Designing a minibinder for a Cthe-2314-like HEPN domain-containing protein

The target is a Cthe-2314-like HEPN domain-containing protein from Bacillaceae.

Target sequence: MDSRLINLFQMEIKNQCEFALHSIESINKLMKPPLASFDSNEVWFYIQSFLTSTANISKLLFGTKNQISISRKPLRESLGVSEGSVIKIRDMRNHFEHFDERIEKWNKTSVRHNFADKLIGPTNMIQGLEQGDHFRHLDTSKGSIRFNGEEYLVQPIVDEIIKIHTAAKIEYQKMMYQ

Starting minibinder sequence: MDIASIIARLRGVRAATLELREDGDKTYIVEAHLFEDPDDGRPKLRLRVRRVDDDDEDEEIYDFPL

Predicted starting complex, target first:
Amino acid sequence: MDSRLINLFQMEIKNQCEFALHSIESINKLMKPPLASFDSNEVWFYIQSFLTSTANISKLLFGTKNQISISRKPLRESLGVSEGSVIKIRDMRNHFEHFDERIEKWNKTSVRHNFADKLIGPTNMIQGLEQGDHFRHLDTSKGSIRFNGEEYLVQPIVDEIIKIHTAAKIEYQKMMYQ
Amino acid sequence: MDIASIIARLRGVRAATLELREDGDKTYIVEAHLFEDPDDGRPKLRLRVRRVDDDDEDEEIYDFPL
């Protein structure tokens, strides 16, 4: 990647970091005591926005194929992102975007056809369900987002996004004022 | 469906959307959410329960103190 292309990628990563962090701040505000009437769909809107922005950051830094990921190494180095970063997430958007196939699989495989979705609460908040009956869950006891058998710990991802955003702001300032 | 059996299965619920098949193929939609009751300022769990295959049955609302 040449320096001009790196700068364009850095600018878009900066945007996606800001979108992800705004989404997390909004979730935290909505979840904050005292208990007020909150619309759980508003929480799920911001969860979806956070996951989308996180997946975009991952794809910009690593691509979707090994050859592309190798070519992005100068970009990652410019932002201090290691190969072992928690932001290296292959399938997050894929699981999120294939909800229709998940419903069809549940219909074929569920014995009792119980359905639980848009869950906000602790790990075992609903008793007596099959493992495949749980769709989307904001797990308040673990601080995770769960769907399609995958679990994403929120705080480690947010911490990494904050670091990436700080580095991207510095690179943006260099580009704009020099 | 016995509402007591539904509430016994719920642990620390903040919000949930459930579709439960009970009572020999009867299907129920349960919307659960935590709210602050405006009348006494206390937290309660509200369940909105509706039977899907009964066009004449209105939604039933149950409030449980926490």

Every structure and outcome here comes from computational prediction, not laboratory measurement.

1. With arginine 9 to alanine, the binder is predicted to bind far less tightly. In the starting design, our initial working design, Arg9 sits in the first helix, lies against target Gln127 and forms a backbone hydrogen bond with it. The variant has no reliable pose, suggesting that the long side chain helps secure this region.

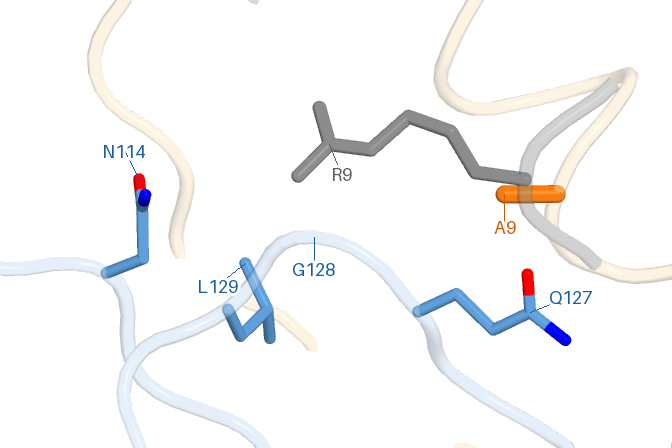
Arginine 9 to alanine near target Asn114, Gln127, Gly128 and Leu129, with the old side chain gray, the new one orange and target residues blue. In every panel, a dashed line is a polar contact in that particular model; some don't hold up in repeat predictions, and the text doesn't count them.

2. The predicted outcome for leucine 20 to asparagine is a large loss against the working design. Leu20, on the binder's first strand, rests against target Asn114. The variant cannot be placed with confidence. Asparagine is similar in size but polar, so the nonpolar surface of leucine probably matters.

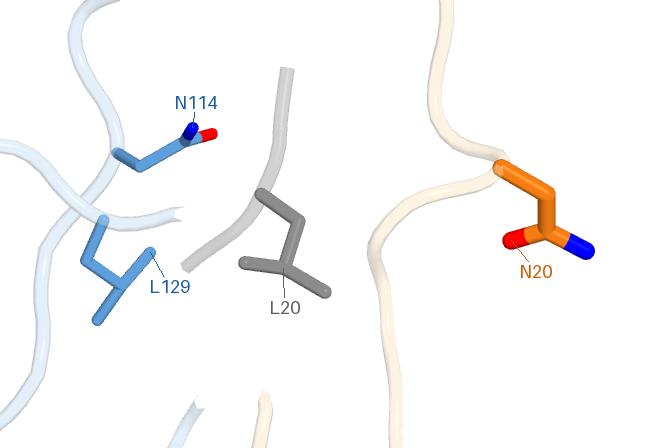
Leucine 20 to asparagine, overlaid on the earlier pose, near target Asn114 and Leu129.

3. For the binder carrying arginine 11 to tryptophan, modelled association is strongly disfavored relative to the working design. Arg11, in a binder loop, contacts target Met125 and Gln127 and makes a backbone hydrogen bond to Met125. Trp11 lacks that bond and only grazes target Pro122 and Met125, while binder Leu18 loses target Ile126. The large, mostly nonpolar ring seems to unseat the loop.

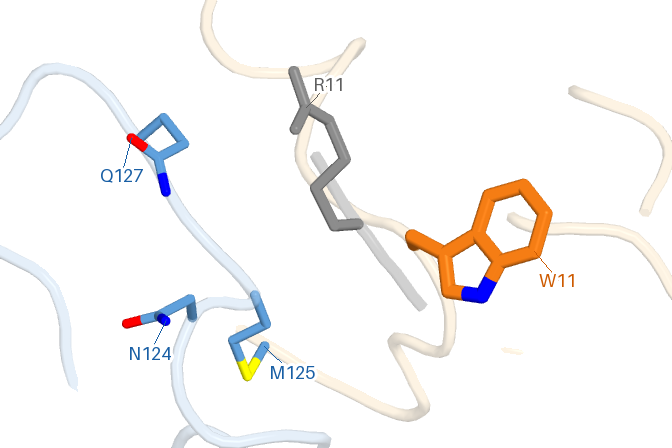
Arginine 11 to tryptophan near target Asn124, Met125 and Gln127.

4. Predicted affinity after alanine 15 to tyrosine shows no real departure from the working design. Ala15, on the first strand, touches target Ile120 and pairs with its backbone. Tyrosine preserves both interactions and also reaches target Ser40 and Lys118. There appears to be room for a ring here, but little reward, and alanine stays.

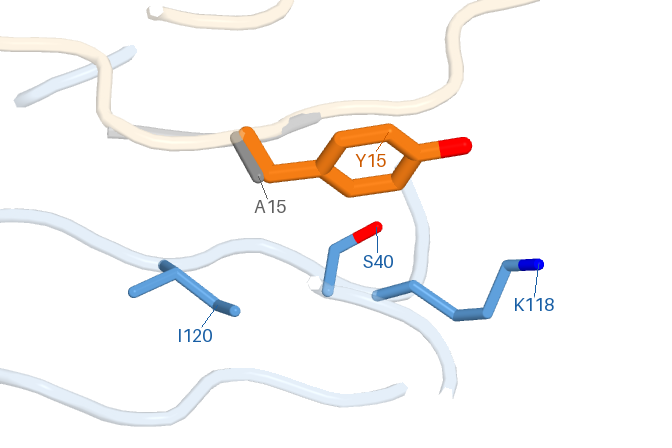
Alanine 15 to tyrosine near target Ser40, Lys118 and Ile120.

5. Arginine 11 to leucine is expected to weaken binding greatly. Leu11 gives up target Met125 and Gln127 and merely brushes Pro122. Binder Leu10 gains contact with target Ile126, but binder Arg9 loses its backbone bond to Gln127. Since leucine is much smaller than tryptophan, lost polarity looks a likelier shared cause than bulk.

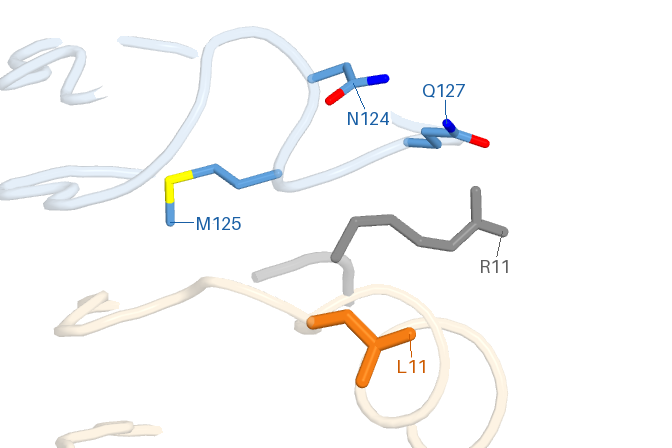
Arginine 11 to leucine near target Asn124, Met125 and Gln127.

6. With leucine 18 to glutamate, the binder appears in the prediction to hold the target much less tightly. Leu18 extends from the first strand onto target Ala116 and Ile126, both nonpolar. No dependable pose emerges for the variant, plausibly because burying a negative charge against that surface is costly.

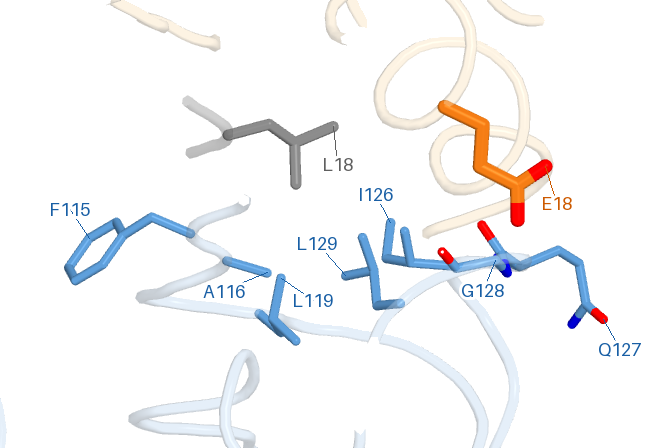
Leucine 18 to glutamate, overlaid on the earlier pose, near target Phe115, Ala116, Leu119 and Ile126 through Leu129.

7. For glutamate 19 to aspartate, the computed outcome is a loss compared with the working design. Both residues make a backbone hydrogen bond from the first strand to target Phe115, but the binder's pose shifts. Aspartate holds its charge closer to the backbone and is less suited to strands, either of which could disturb the pairing.

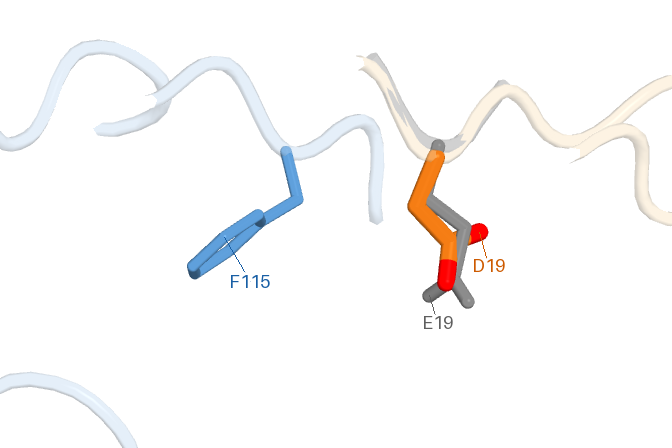
Glutamate 19 to aspartate near target Phe115.

8. With glutamate 36 to arginine, predicted association is on par with the working design. Glu36, on the binder's second strand, leans on target Leu35, whereas Arg36 leans on Pro34. Reversing the charge makes little difference, which fits a contact with uncharged neighbors. The edit is not kept.

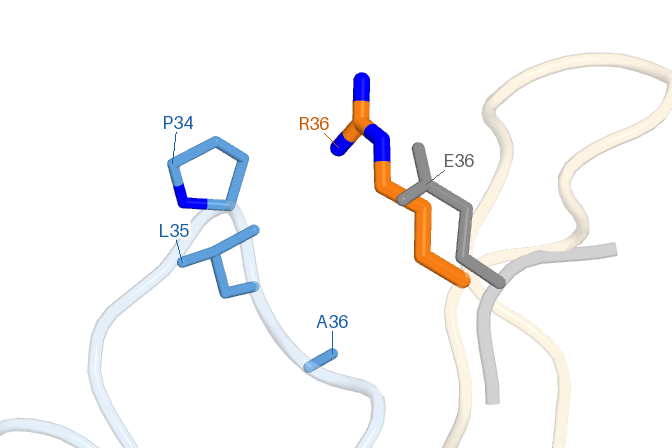
Glutamate 36 to arginine near target Pro34, Leu35 and Ala36.

9. Modelled affinity after arginine 21 to tyrosine declines from that of the working design. At this first-strand position, both residues make a hydrogen bond with target Asn114 that involves the backbone. The contacts therefore do not explain the decline.

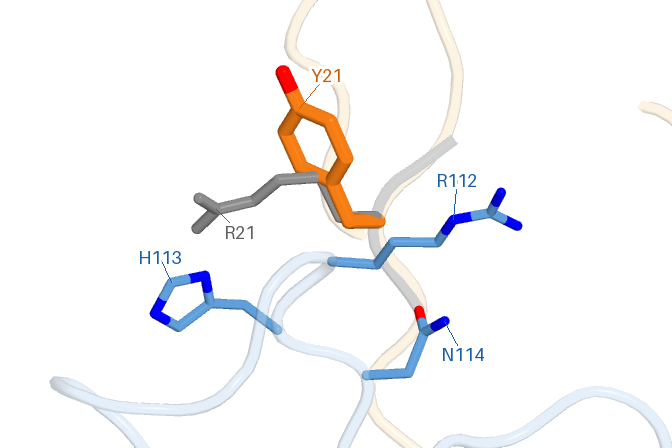
Arginine 21 to tyrosine near target Arg112, His113 and Asn114.

10. Proline 43 to tryptophan is expected to weaken binding. Pro43, on the binder's third strand, hardly reaches target Leu35, while tryptophan settles against Pro34 and Leu35. However, binder Arg14 loses target Phe38, and binder Glu36 loses target Leu35. The large ring seems to make its contacts at the expense of existing ones.

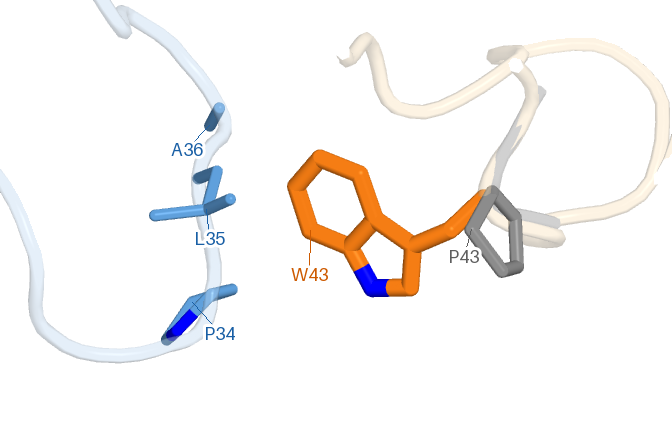
Proline 43 to tryptophan near target Pro34, Leu35 and Ala36.

11. With arginine 11 to phenylalanine, the binder is modelled as binding far less tightly. Phe11 only skims target Pro122, without arginine's backbone bond to Met125 or its contacts with Met125 and Gln127. As with tryptophan and leucine, a hydrophobic side chain seems unable to keep this loop seated.

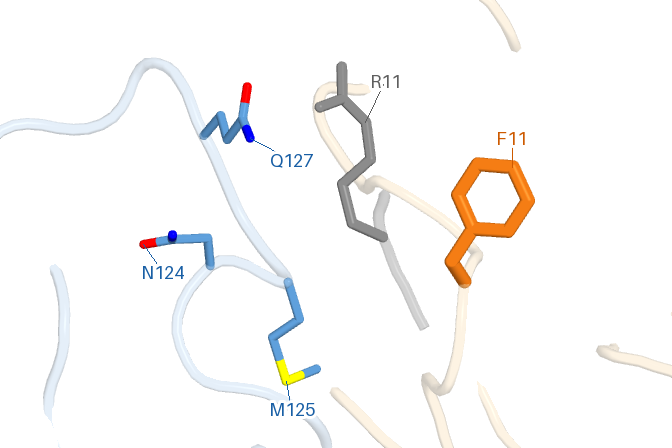
Arginine 11 to phenylalanine near target Asn124, Met125 and Gln127.

12. The predicted result of glycine 12 to serine is a large loss against the working design. Gly12, in the same binder loop, lies just within reach of target Gly121 and Pro122, and serine makes fuller contact with Pro122. That contact does not explain the loss. The loop may need a backbone shape that glycine adopts more easily, or lack room for a side chain.

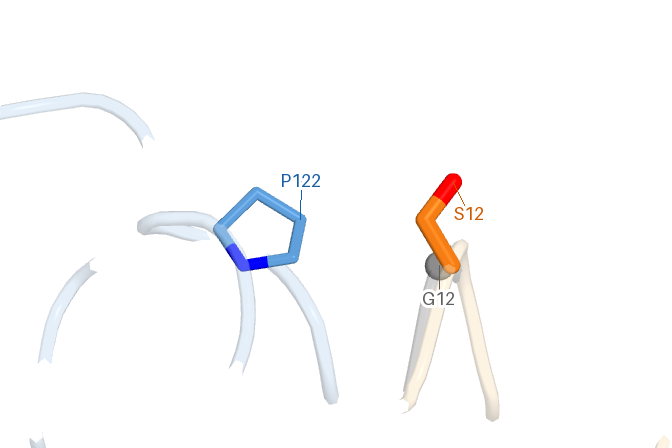
Glycine 12 to serine near target Pro122.

13. For the binder carrying arginine 11 to histidine, predicted association is favored over the working design. His11 retains the backbone bond to target Met125 and the contacts with Met125 and Gln127, and binder Leu10 now meets target Ile126. That contact also arose with Leu11, so it is not sufficient alone. A compact polar ring may allow it while keeping the loop seated. This variant becomes the working design.

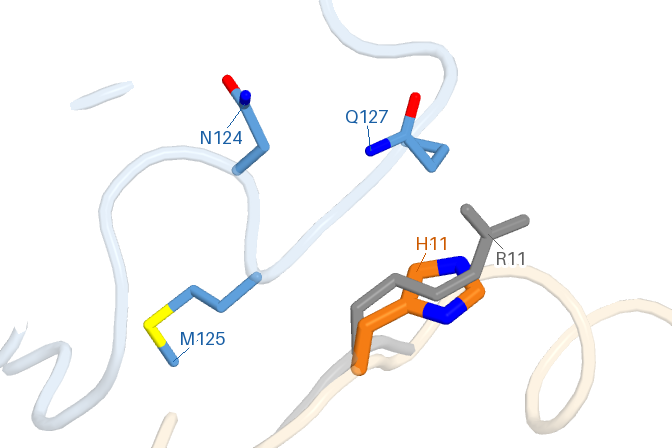
Arginine 11 to histidine near target Asn124, Met125 and Gln127.

14. Computed affinity after arginine 9 to glutamine falls far below that of the new working design. Gln9 leaves target Gln127 and only brushes Pro122, Asn124 and Met125. Binder Leu10 loses target Ile126, and binder His11 loses both its backbone bond to target Met125 and its contact with Gln127. Taken with the alanine variant, this suggests that arginine's reach or charge anchors the whole segment.

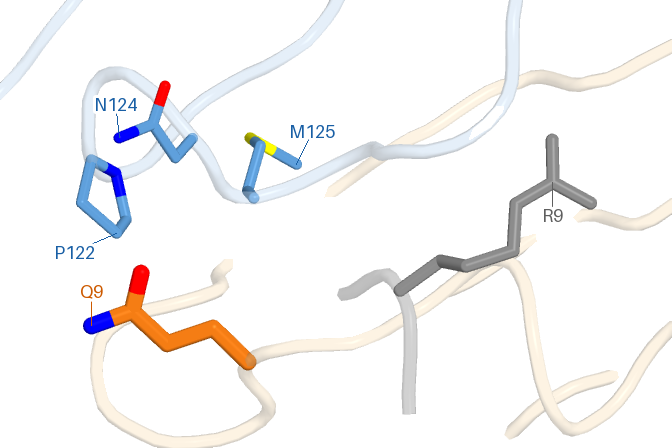
Arginine 9 to glutamine, with the earlier binder overlaid on the new pose, near target Pro122, Asn124 and Met125.

15. Histidine 33 to glutamine is expected to leave binding about as it is. His33, on the second strand, rests on target Phe38. Glutamine keeps that contact and adds a hydrogen bond to the backbone of target Ser40. The bond may do little more than replace one to water, and histidine stays.

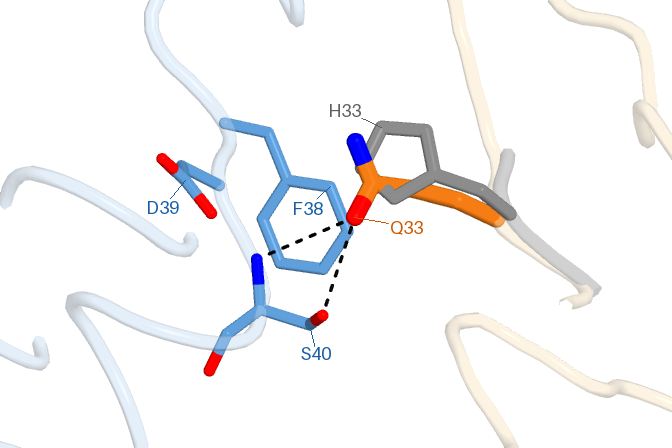
Histidine 33 to glutamine near target Phe38, Asp39 and Ser40.

16. With arginine 21 to histidine, the binder is predicted to bind about as tightly as the working design. His21 preserves the backbone-mediated bond to target Asn114 and adds contact with His113. Given the tyrosine result, this position seems to tolerate a small polar ring better than a larger one. Arginine is retained.

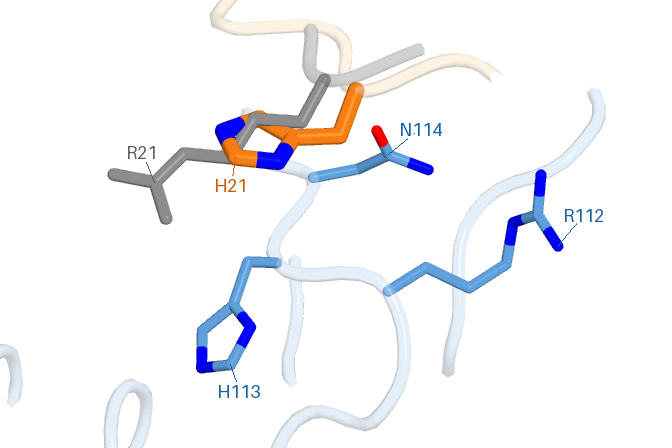
Arginine 21 to histidine near target Arg112, His113 and Asn114.

17. The modelled outcome for glutamate 19 to leucine is a gain over the working design. Leu19 keeps the backbone bond to target Phe115 and now also packs against that residue, while binder Arg21 gains a backbone-mediated bond to target Arg112. A nonpolar side chain probably suits the phenyl ring better than either glutamate or aspartate. The edit joins His11 in the working design.

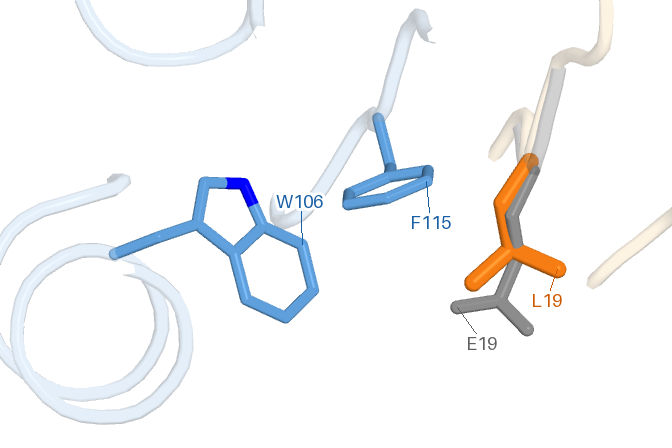
Glutamate 19 to leucine near target Trp106 and Phe115.

18. For the binder carrying leucine 20 to threonine, computed association is disfavored relative to the working design. Thr20 replaces leucine's packing against target Asn114 with a hydrogen bond. Meanwhile, binder Leu18 loses target Ile126, and binder Arg21 loses its bonds to target Arg112 and Asn114. As with asparagine, a polar side chain seems a poor substitute for leucine in holding the strand in place.

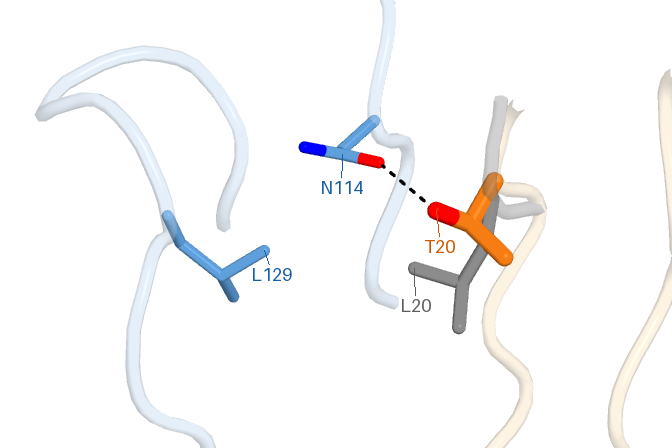
Leucine 20 to threonine near target Asn114 and Leu129.

The best design overall carries arginine 11 to histidine and glutamate 19 to leucine. It is predicted to bind better than the starting design, and its interface is modelled with confidence.

Final sequence: MDIASIIARLHGVRAATLLLREDGDKTYIVEAHLFEDPDDGRPKLRLRVRRVDDDDEDEEIYDFPL

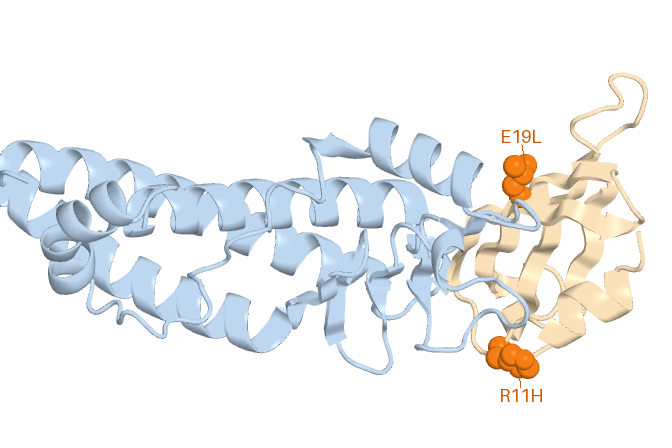
The final complex, with the target pale blue, the binder pale orange and side chains that differ from the start as orange spheres.

The predictions favor a binder that lays a strand along the target's own. Binder Arg14 and Ala15 pair through the backbone with target Ile120, binder Thr17 with target Asp117, and binder Leu19 with target Phe115. Leucines suit binder positions 18, 19 and 20, which face target Ala116 and Ile126, Phe115, and Asn114 respectively. Binder Arg14 also reaches target Met31 and Phe38, and binder Leu34 rests on target Leu35, though neither binder residue is varied here.

Along target Met125 to Gln127, the predictions favor arginine at binder position 9, a polar residue at 11, preferably histidine, and glycine at 12. In the final model, the Arg9 and His11 side chains both hydrogen bond with target Gln127, while binder Leu10 and Val13 cover target Ile126 and Met125. Binder positions 15, 33 and 36 tolerate the edits tried, and 21 accepts arginine or histidine.

The predictions argue against shortening binder Arg9, and against hydrophobic residues at 11, serine at 12, acidic residues at 18 or 19, polar residues at 20, tyrosine at 21 and tryptophan at 43. Added contacts appear worthwhile only when the strand pairing and the loop stay in place.